The starting design is a 121-residue nanobody against a nitrate reductase from Hyphomicrobiales (the target sequence may be just one domain of the enzyme). It meets the target with all three CDRs and a little of its framework.

Target: MTKFDNPFAPKFSRLKVKSSEIKGWVRELLSLPDDTPITVAELACRDEGCPDIETVIGVLEPDKPIVKFRLHSTMTEVTKSAVAEATGTKV

Starting nanobody: QVQLVESGGALVQPGGSLRLSCAASGFIVSFSLMRWYRQAPGKEREWVAGISGGRGSTKYEDSVKGRFTISRDDARNTVYLQMNSLKPEDTAVYYCAKRPSVYDDENPSYWGQGTQVTVSS

Backbone model:
């Protein structure tokens, strides 16, 4: 068990670390400039029969429509491979 | 590229069991919301069961709860529907479905060809 998995740390701070990790993967995989805003959020899954939540990634390039990708899992379960598949890129 | 192939449909007597398979290619099932639907003659297609990506949370339509189990085998990239205590009203073509990852209400789900389940004495 690593020092980063402190049992007394709030769950929010681990999600913030994971969110930053996901943003880094998206920026790398899509070759985005450092200043392109990227959002990552967990949302209630609105699809019929969806049992849980989804992680939604937004890419806000200047002068373009916002592009959103969804992963049908919690944020902590998201991997780089999952992001690559969702964005149509290869790892 | 995305392809879904259902199999395992058969004629079975009431109270019997079947396992349906949905072999997937062109994507990784464990990253996706995978769902089973069914369509009986003269009826609209209805949702039956779903399994989320990641840890695989499941949800079932009320009439099948406790009788049907959705599962997946990540190594074989395959989704299953175990159907127990089958009833004549379960007679339908069963379809496997995948949601696209691009967040756009106009993107259709990907569907397989369907597999026929008939519950009759």
């Amino acid at each position: 068990m690593t020092k980063f998995d402190n049992p007394f740390a709030p769950k929010f701070s681990r999600l913030k670390v994971k969110s930053s990790e996901i943003k880094g993967w998206v920026r790398e995989l899509l070759s985005l400039p450092d200043d392109t805003p990227i959002t990552v959020a967990e949302l209630a899954c609105r699809d019929e029969g969806c049992p849980d939540i989804e992680t939604v990634i937004g890419v806000l390039e200047p002068d373009k429509p916002i592009v959103k990708f969804r992963l049908h899992s919690t944020m902590t379960e998201v991997t780089k491979s999952a992001v690559a598949e969702a964005t149509g890129t290869k790892v | 590229q995305v392809q879904l192939v259902e199999s395992g449909g058969a004629l079975v007597q009431p109270g019997g069991s079947l396992r349906l398979s949905c072999a997937a290619s062109g994507f990784i099932v464990s990253f996706s919301l995978m769902r089973w639907y069914r369509q009986a003659p003269g009826k609209e297609r209805e949702w039956v069961a779903g399994i989320s990506g990641g840890r695989g949370s499941t949800k079932y339509e009320d009439s099948v709860k406790g009788r049907f189990t959705i599962s997946r085998d990540d190594a074989r990239n395959t989704v299953y529907l175990q159907m127990n205590s089958l009833k004549p009203e379960d007679t339908a073509v069963y379809y496997c479905a995948k949601r696209p990852s691009v967040y756009d209400d106009e993107n259709p789900s990907y569907w397989g060809q369907g597999t026929q389940v008939t519950v009759s004495s």

Numbering runs sequentially along each chain, with no antibody scheme. CDR1 leans on a target helix around Glu85, while CDR3 pairs backbone to backbone with the target strand running from Lys68 to Arg70. CDR2 and its neighbours cover the target's acidic loop, Asp47 to Asp52, and reach over to its His72 and Glu77. Every structure here is a computed model, and every effect on binding is predicted from those models, not measured.

The first candidate is V102L in CDR3, where the valine rests against target Phe69. With this swap applied, binding is presumably maintained. Leucine touches the same ring and finds no additional partner, so the starting design stays.

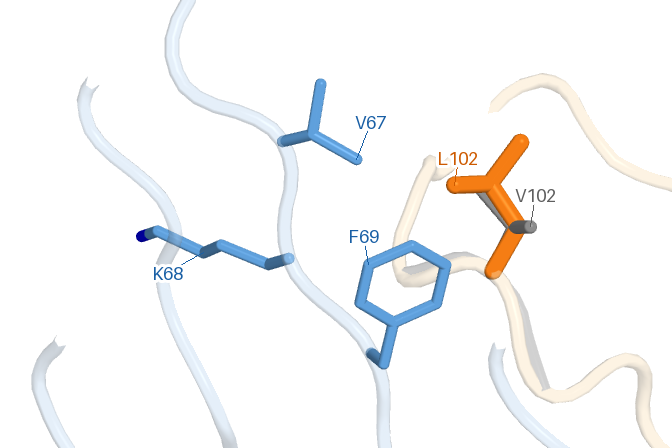
V102L beside target Val67, Lys68 and Phe69, with the old side chain in gray, the new one in orange and target residues in blue. Here and below, any dashes link polar atoms that lie close in one sampled model; the description keeps to bonds found in a majority of the models.

G50I changes a CDR2 glycine that only grazes target Gly49 and Pro51. Adding it should make binding much weaker. The variant has no reliable modelled pose, so there are no new contacts to read, but a branched side chain may simply not fit this close to the acidic loop.

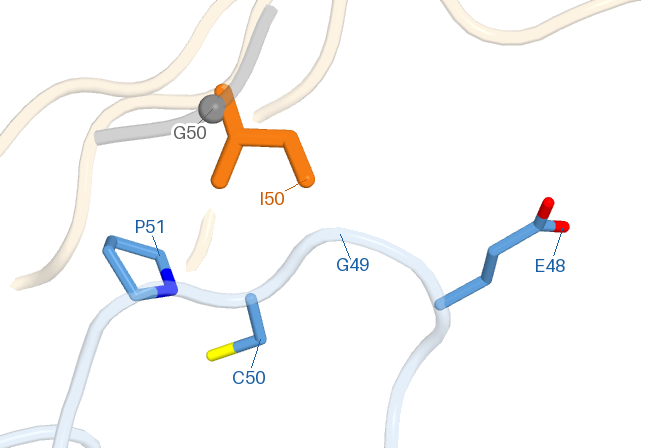
G50I with the target loop from Glu48 to Pro51.

R35Y replaces a CDR1 arginine that hydrogen-bonds to the backbone of target Glu48. Against the starting design, the predicted advantage goes to the original. No dependable pose emerges for the tyrosine version. A plausible reading is that a rigid ring cannot deliver a donor to the spot that the long, flexible arginine reaches.

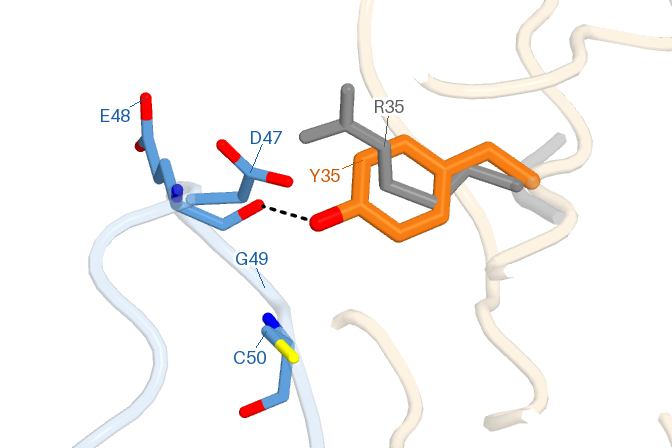
R35Y with the target loop from Asp47 to Cys50.

G50Y puts an aromatic ring on the binder glycine that skims target Gly49 and Pro51. With it applied, binding is expected to drop sharply, and the pose is again uncertain. Isoleucine and tyrosine differ greatly in shape, so their shared result suggests a lack of room, although it says little about smaller residues.

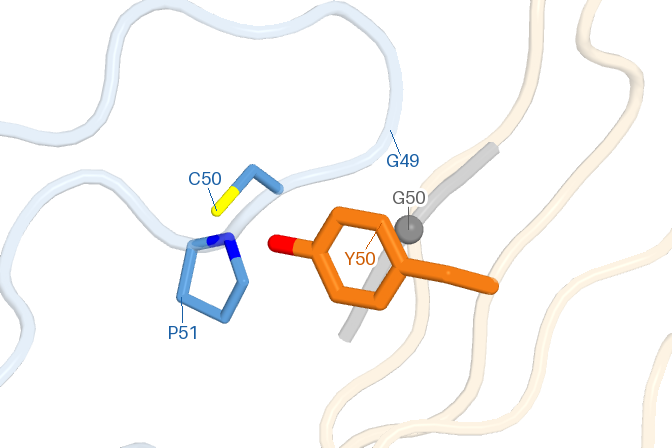
G50Y near target Gly49, Cys50 and Pro51.

I28T sits in CDR1, where the isoleucine lies against target Glu85 and hydrogen-bonds to it through the backbone. Adding this swap should make binding tighter. Threonine keeps the backbone bond and adds one from its hydroxyl, which probably suits a carboxylate better than a hydrocarbon neighbour does. I28T is carried forward into the best design so far.

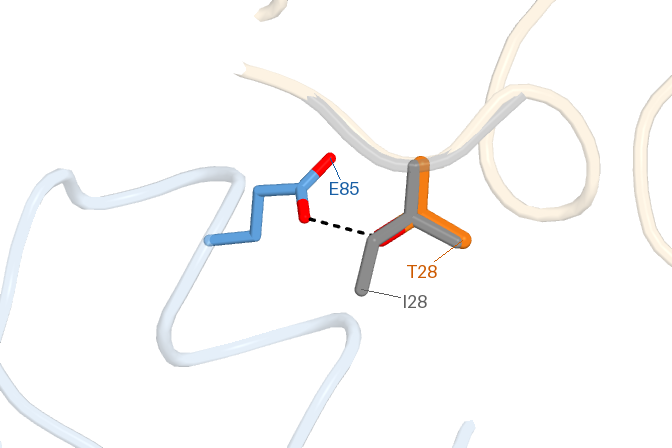
I28T next to target Glu85.

V102L is now tried on the Thr28 background, with the binder's valine still against target Phe69. Compared with the best design so far, the prediction is a tie. Leucine keeps that contact and binder Arg99 settles against target Arg70, with no evident net benefit, so valine stays.

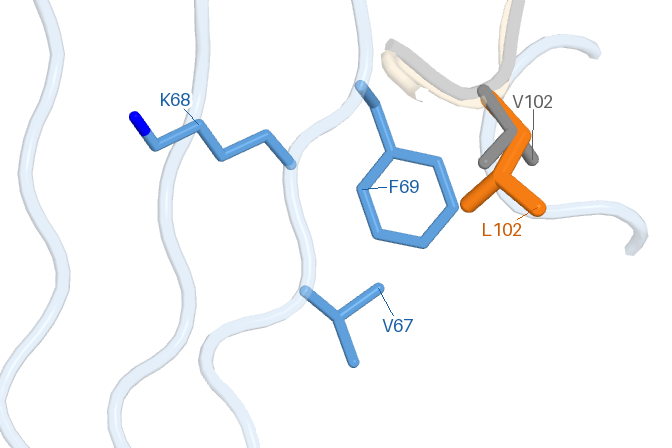
V102L alongside target Val67, Lys68 and Phe69.

T58F changes a CDR2 threonine that just brushes target Pro51. With T58F applied, binding is presumably unchanged. Phenylalanine makes equally marginal contact, suggesting that this side chain lies mostly outside the interface. The swap is not kept.

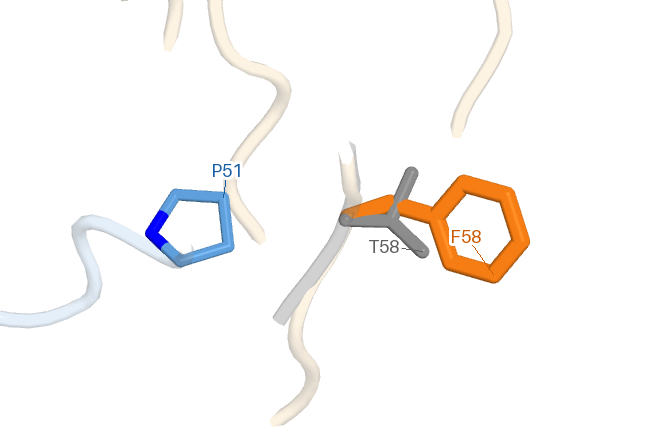
T58F near target Pro51.

S52N alters a CDR2 serine that sits against target Pro51. Adding it should tighten binding. The asparagine retains that contact, reaches target His72, and hydrogen-bonds to target Asp52 and the backbone of target Ile53. Elsewhere, binder Tyr103 gains a hydrogen bond to target Glu54. The amide extends farther than a hydroxyl and offers separate donor and acceptor groups, which likely lets it bridge this polar patch. S52N joins I28T.

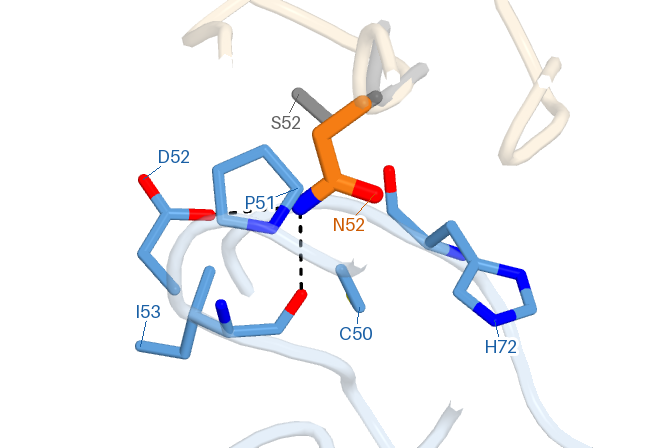
S52N among target Cys50, Pro51, Asp52, Ile53 and His72.

S101N changes a CDR3 serine that pairs backbones with target Arg70, touches target Ala86 and hydrogen-bonds to that alanine's backbone. Against the best design so far, predicted binding comes out level. Asparagine preserves the pairing and the Ala86 contact but redirects its side-chain bond to the backbone of target Arg70. That looks like an even trade, and serine stays.

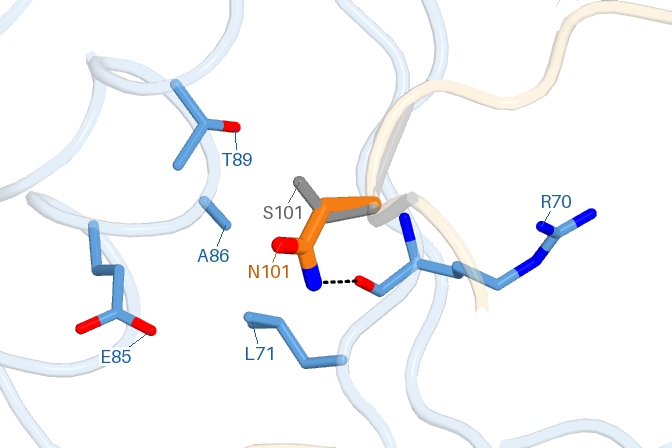
S101N with target Arg70, Leu71, Glu85, Ala86 and Thr89.

S101N+V102L changes the neighbouring CDR3 residues together: the serine that engages target Arg70 and Ala86, and the valine on target Phe69. With both applied, binding is presumably enhanced. Asparagine again bonds to the backbone of target Arg70, and leucine again lies on Phe69. In addition, the backbone of binder Pro100 gains a hydrogen bond to target Arg70, while binder Leu33 loses touch with target Asp47.

Neither swap helped when tried singly, so the credit belongs to the pair, which may seat CDR3 a little differently along the strand. The best design so far now carries I28T+S52N+S101N+V102L.

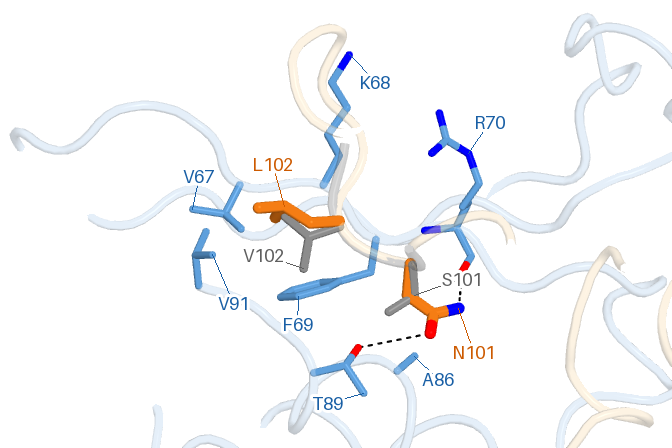
S101N+V102L with target Val67 to Arg70, Ala86, Thr89 and Val91.

R55D reverses the charge of a CDR2 arginine that holds target Glu77 through a salt bridge and a backbone hydrogen bond. Adding it should make binding far weaker. The backbone bond survives, but two negative charges now sit close together. Hydrogen bonds from binder Asn52 to target Asp52 and from binder Tyr37 to target Glu48 also disappear. Turning attraction into repulsion is the likely main cost, and arginine stays.

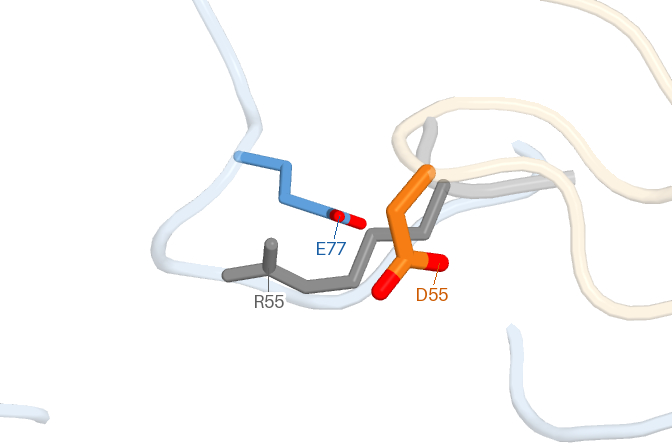
R55D next to target Glu77.

G53T replaces a CDR2 glycine whose backbone hydrogen-bonds to that of target His72. The computed comparison favors the best design so far by a wide margin. Threonine loses the bond and hardly reaches His72. Binder Phe31 also slips off target Ser81 and Glu85, and binder Asn52 lets go of target Asp52. New contacts from binder Leu33 to target Asp47 and binder Ser57 to target Asp52 do not compensate. Glycine probably permits a close approach or backbone shape that a branched residue cannot.

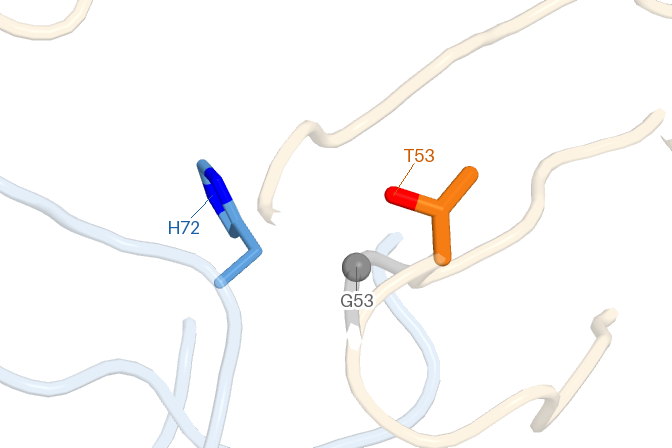
G53T next to target His72.

S57I changes a CDR2 serine that touches target Pro51 and hydrogen-bonds to target Asp52. With it applied, binding is presumably reduced. Isoleucine keeps the proline contact but has no donor for the aspartate, and the bond from binder Tyr37 to target Glu48 goes too. The hydroxyl seems more useful here than extra hydrophobic surface, so serine is retained.

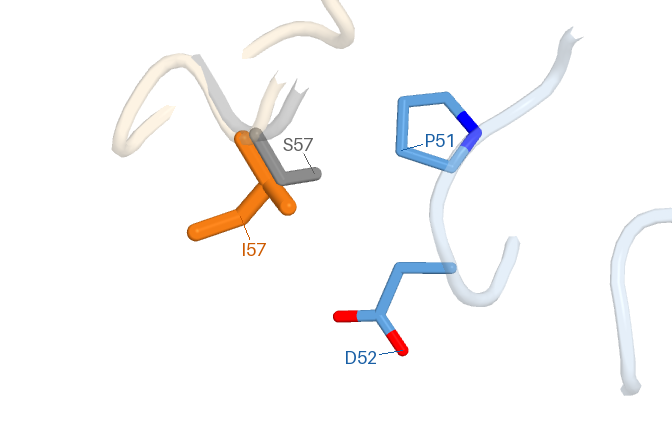
S57I beside target Pro51 and Asp52.

R99I+Y103P alters two CDR3 residues. The arginine forms a salt bridge with target Asp47 and lies against target His72 and the like-charged Arg70. The tyrosine covers target Val56, Lys68 and Arg70, hydrogen-bonds to target Glu54 and pairs backbones with Lys68. Adding both swaps should weaken binding greatly.

Isoleucine keeps only the His72 contact, proline scarcely meets Lys68 and Arg70, and binder Tyr37 loses its bond to target Glu48. Proline has no backbone NH, which makes it a poor strand partner, and isoleucine cannot form a salt bridge. Either could explain the loss, and this candidate cannot separate them. Neither is kept.

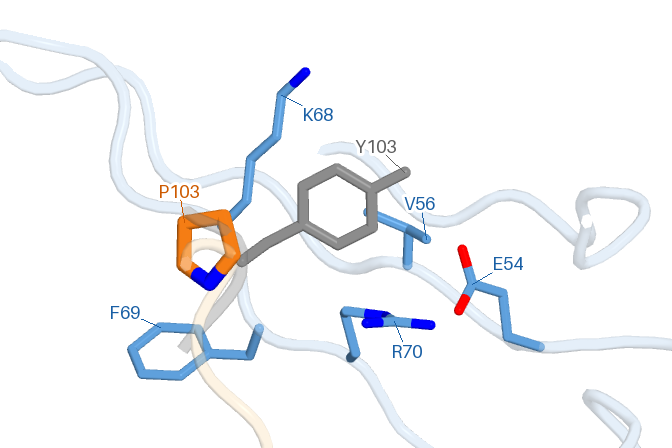
Y103P with target Glu54, Val56, Lys68, Phe69 and Arg70.

N101Y replaces the CDR3 asparagine that bonds to the backbone of target Arg70 and touches target Ala86. Set against the best design so far, it is a predicted tie. Tyrosine keeps the backbone pairing, spreads over target Leu71, Glu85 and Ala86, and hydrogen-bonds to Glu85. Binder Phe31 gains a backbone bond with target His72, and binder Leu33 regains target Asp47. However, the asparagine's side-chain bond and binder Pro100's bond to target Arg70 are gone. Gains and losses apparently cancel, and asparagine stays.

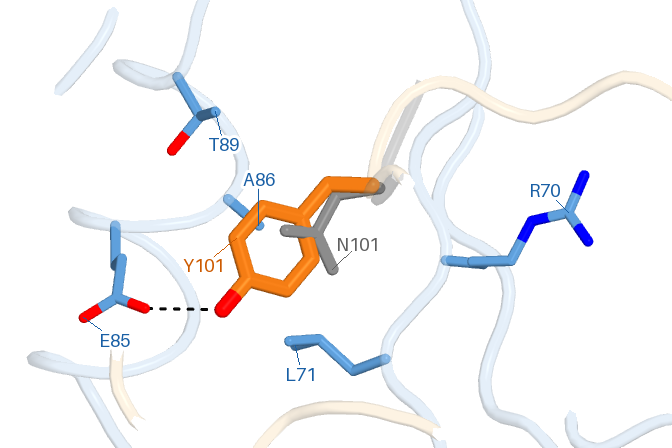
N101Y among target Arg70, Leu71, Glu85, Ala86 and Thr89.

G54A adds a methyl group to a CDR2 glycine at the fringe of target His72, Ser73 and Glu77. With it applied, binding is expected to fall. Alanine's own contacts are just as faint, but binder Arg55 loses its backbone bond to target Glu77, and binder Tyr37 its bond to target Glu48. The glycine, which is retained, probably matters for the loop shape that positions its neighbour.

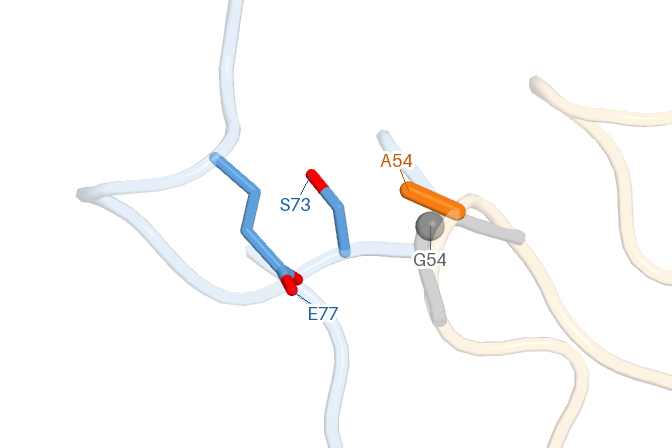
G54A near target Ser73 and Glu77.

F31I+Y110F changes the CDR1 phenylalanine lying across target Ser81, Ala82 and Glu85, along with a CDR3 tyrosine that has no consistent target contact. Adding the pair should make binding weaker. Isoleucine reaches only Ala82, binder Phe110 remains off the interface, and binder Leu33 picks up target Asp47. Reduced coverage of the helix is a plausible cause, though neither swap is tested alone, and both are dropped.

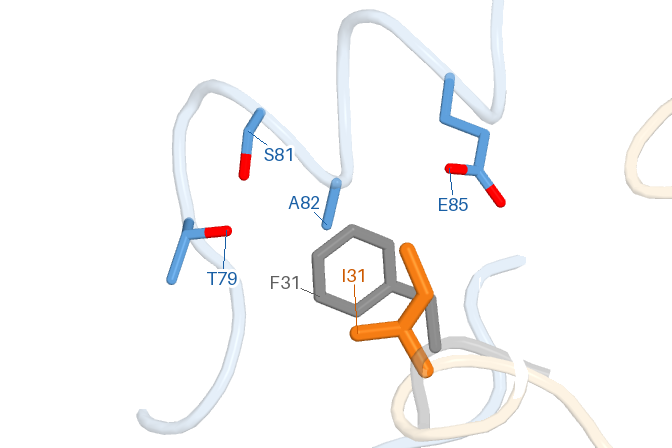
F31I with target Thr79, Ser81, Ala82 and Glu85.

The top-ranked design of the series is I28T+S52N+S101N+V102L, which has a confidently modelled interface and is predicted to bind far better than the start.

Final nanobody: QVQLVESGGALVQPGGSLRLSCAASGFTVSFSLMRWYRQAPGKEREWVAGINGGRGSTKYEDSVKGRFTISRDDARNTVYLQMNSLKPEDTAVYYCAKRPNLYDDENPSYWGQGTQVTVSS

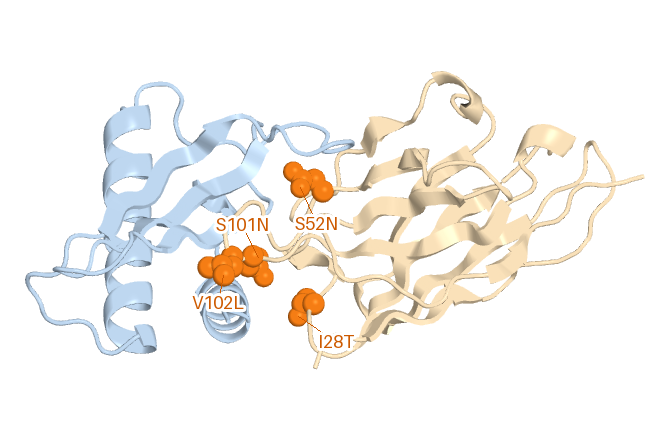
The whole final complex, with the target in pale blue, the binder in pale orange and the side chains that differ from the start as orange spheres.

For this target, the predictions favor a binder that meets acidic residues with hydrogen-bond donors or positive charge. That means hydroxyls at binder positions 28 and 57 for target Glu85 and Asp52, an amide at binder position 52, and arginines at binder positions 35 and 55 for the target's Glu48 backbone and Glu77. Along the target strand, they favor preserved backbone pairing, with binder Asn101 and Leu102 together, although tyrosine does about as well at 101. The binder's Arg99 salt bridge and its aromatic Phe31 and Tyr103 also look worth keeping, but that evidence comes only from paired swaps.

The predictions disfavor an acid at binder position 55, a hydrophobic replacement at 57 and probably proline at 103. They also argue for leaving binder Gly50, Gly53 and Gly54 alone: these make little direct contact, yet every replacement tried is predicted to weaken binding, probably because CDR2 needs their small size and flexibility to fit against the target.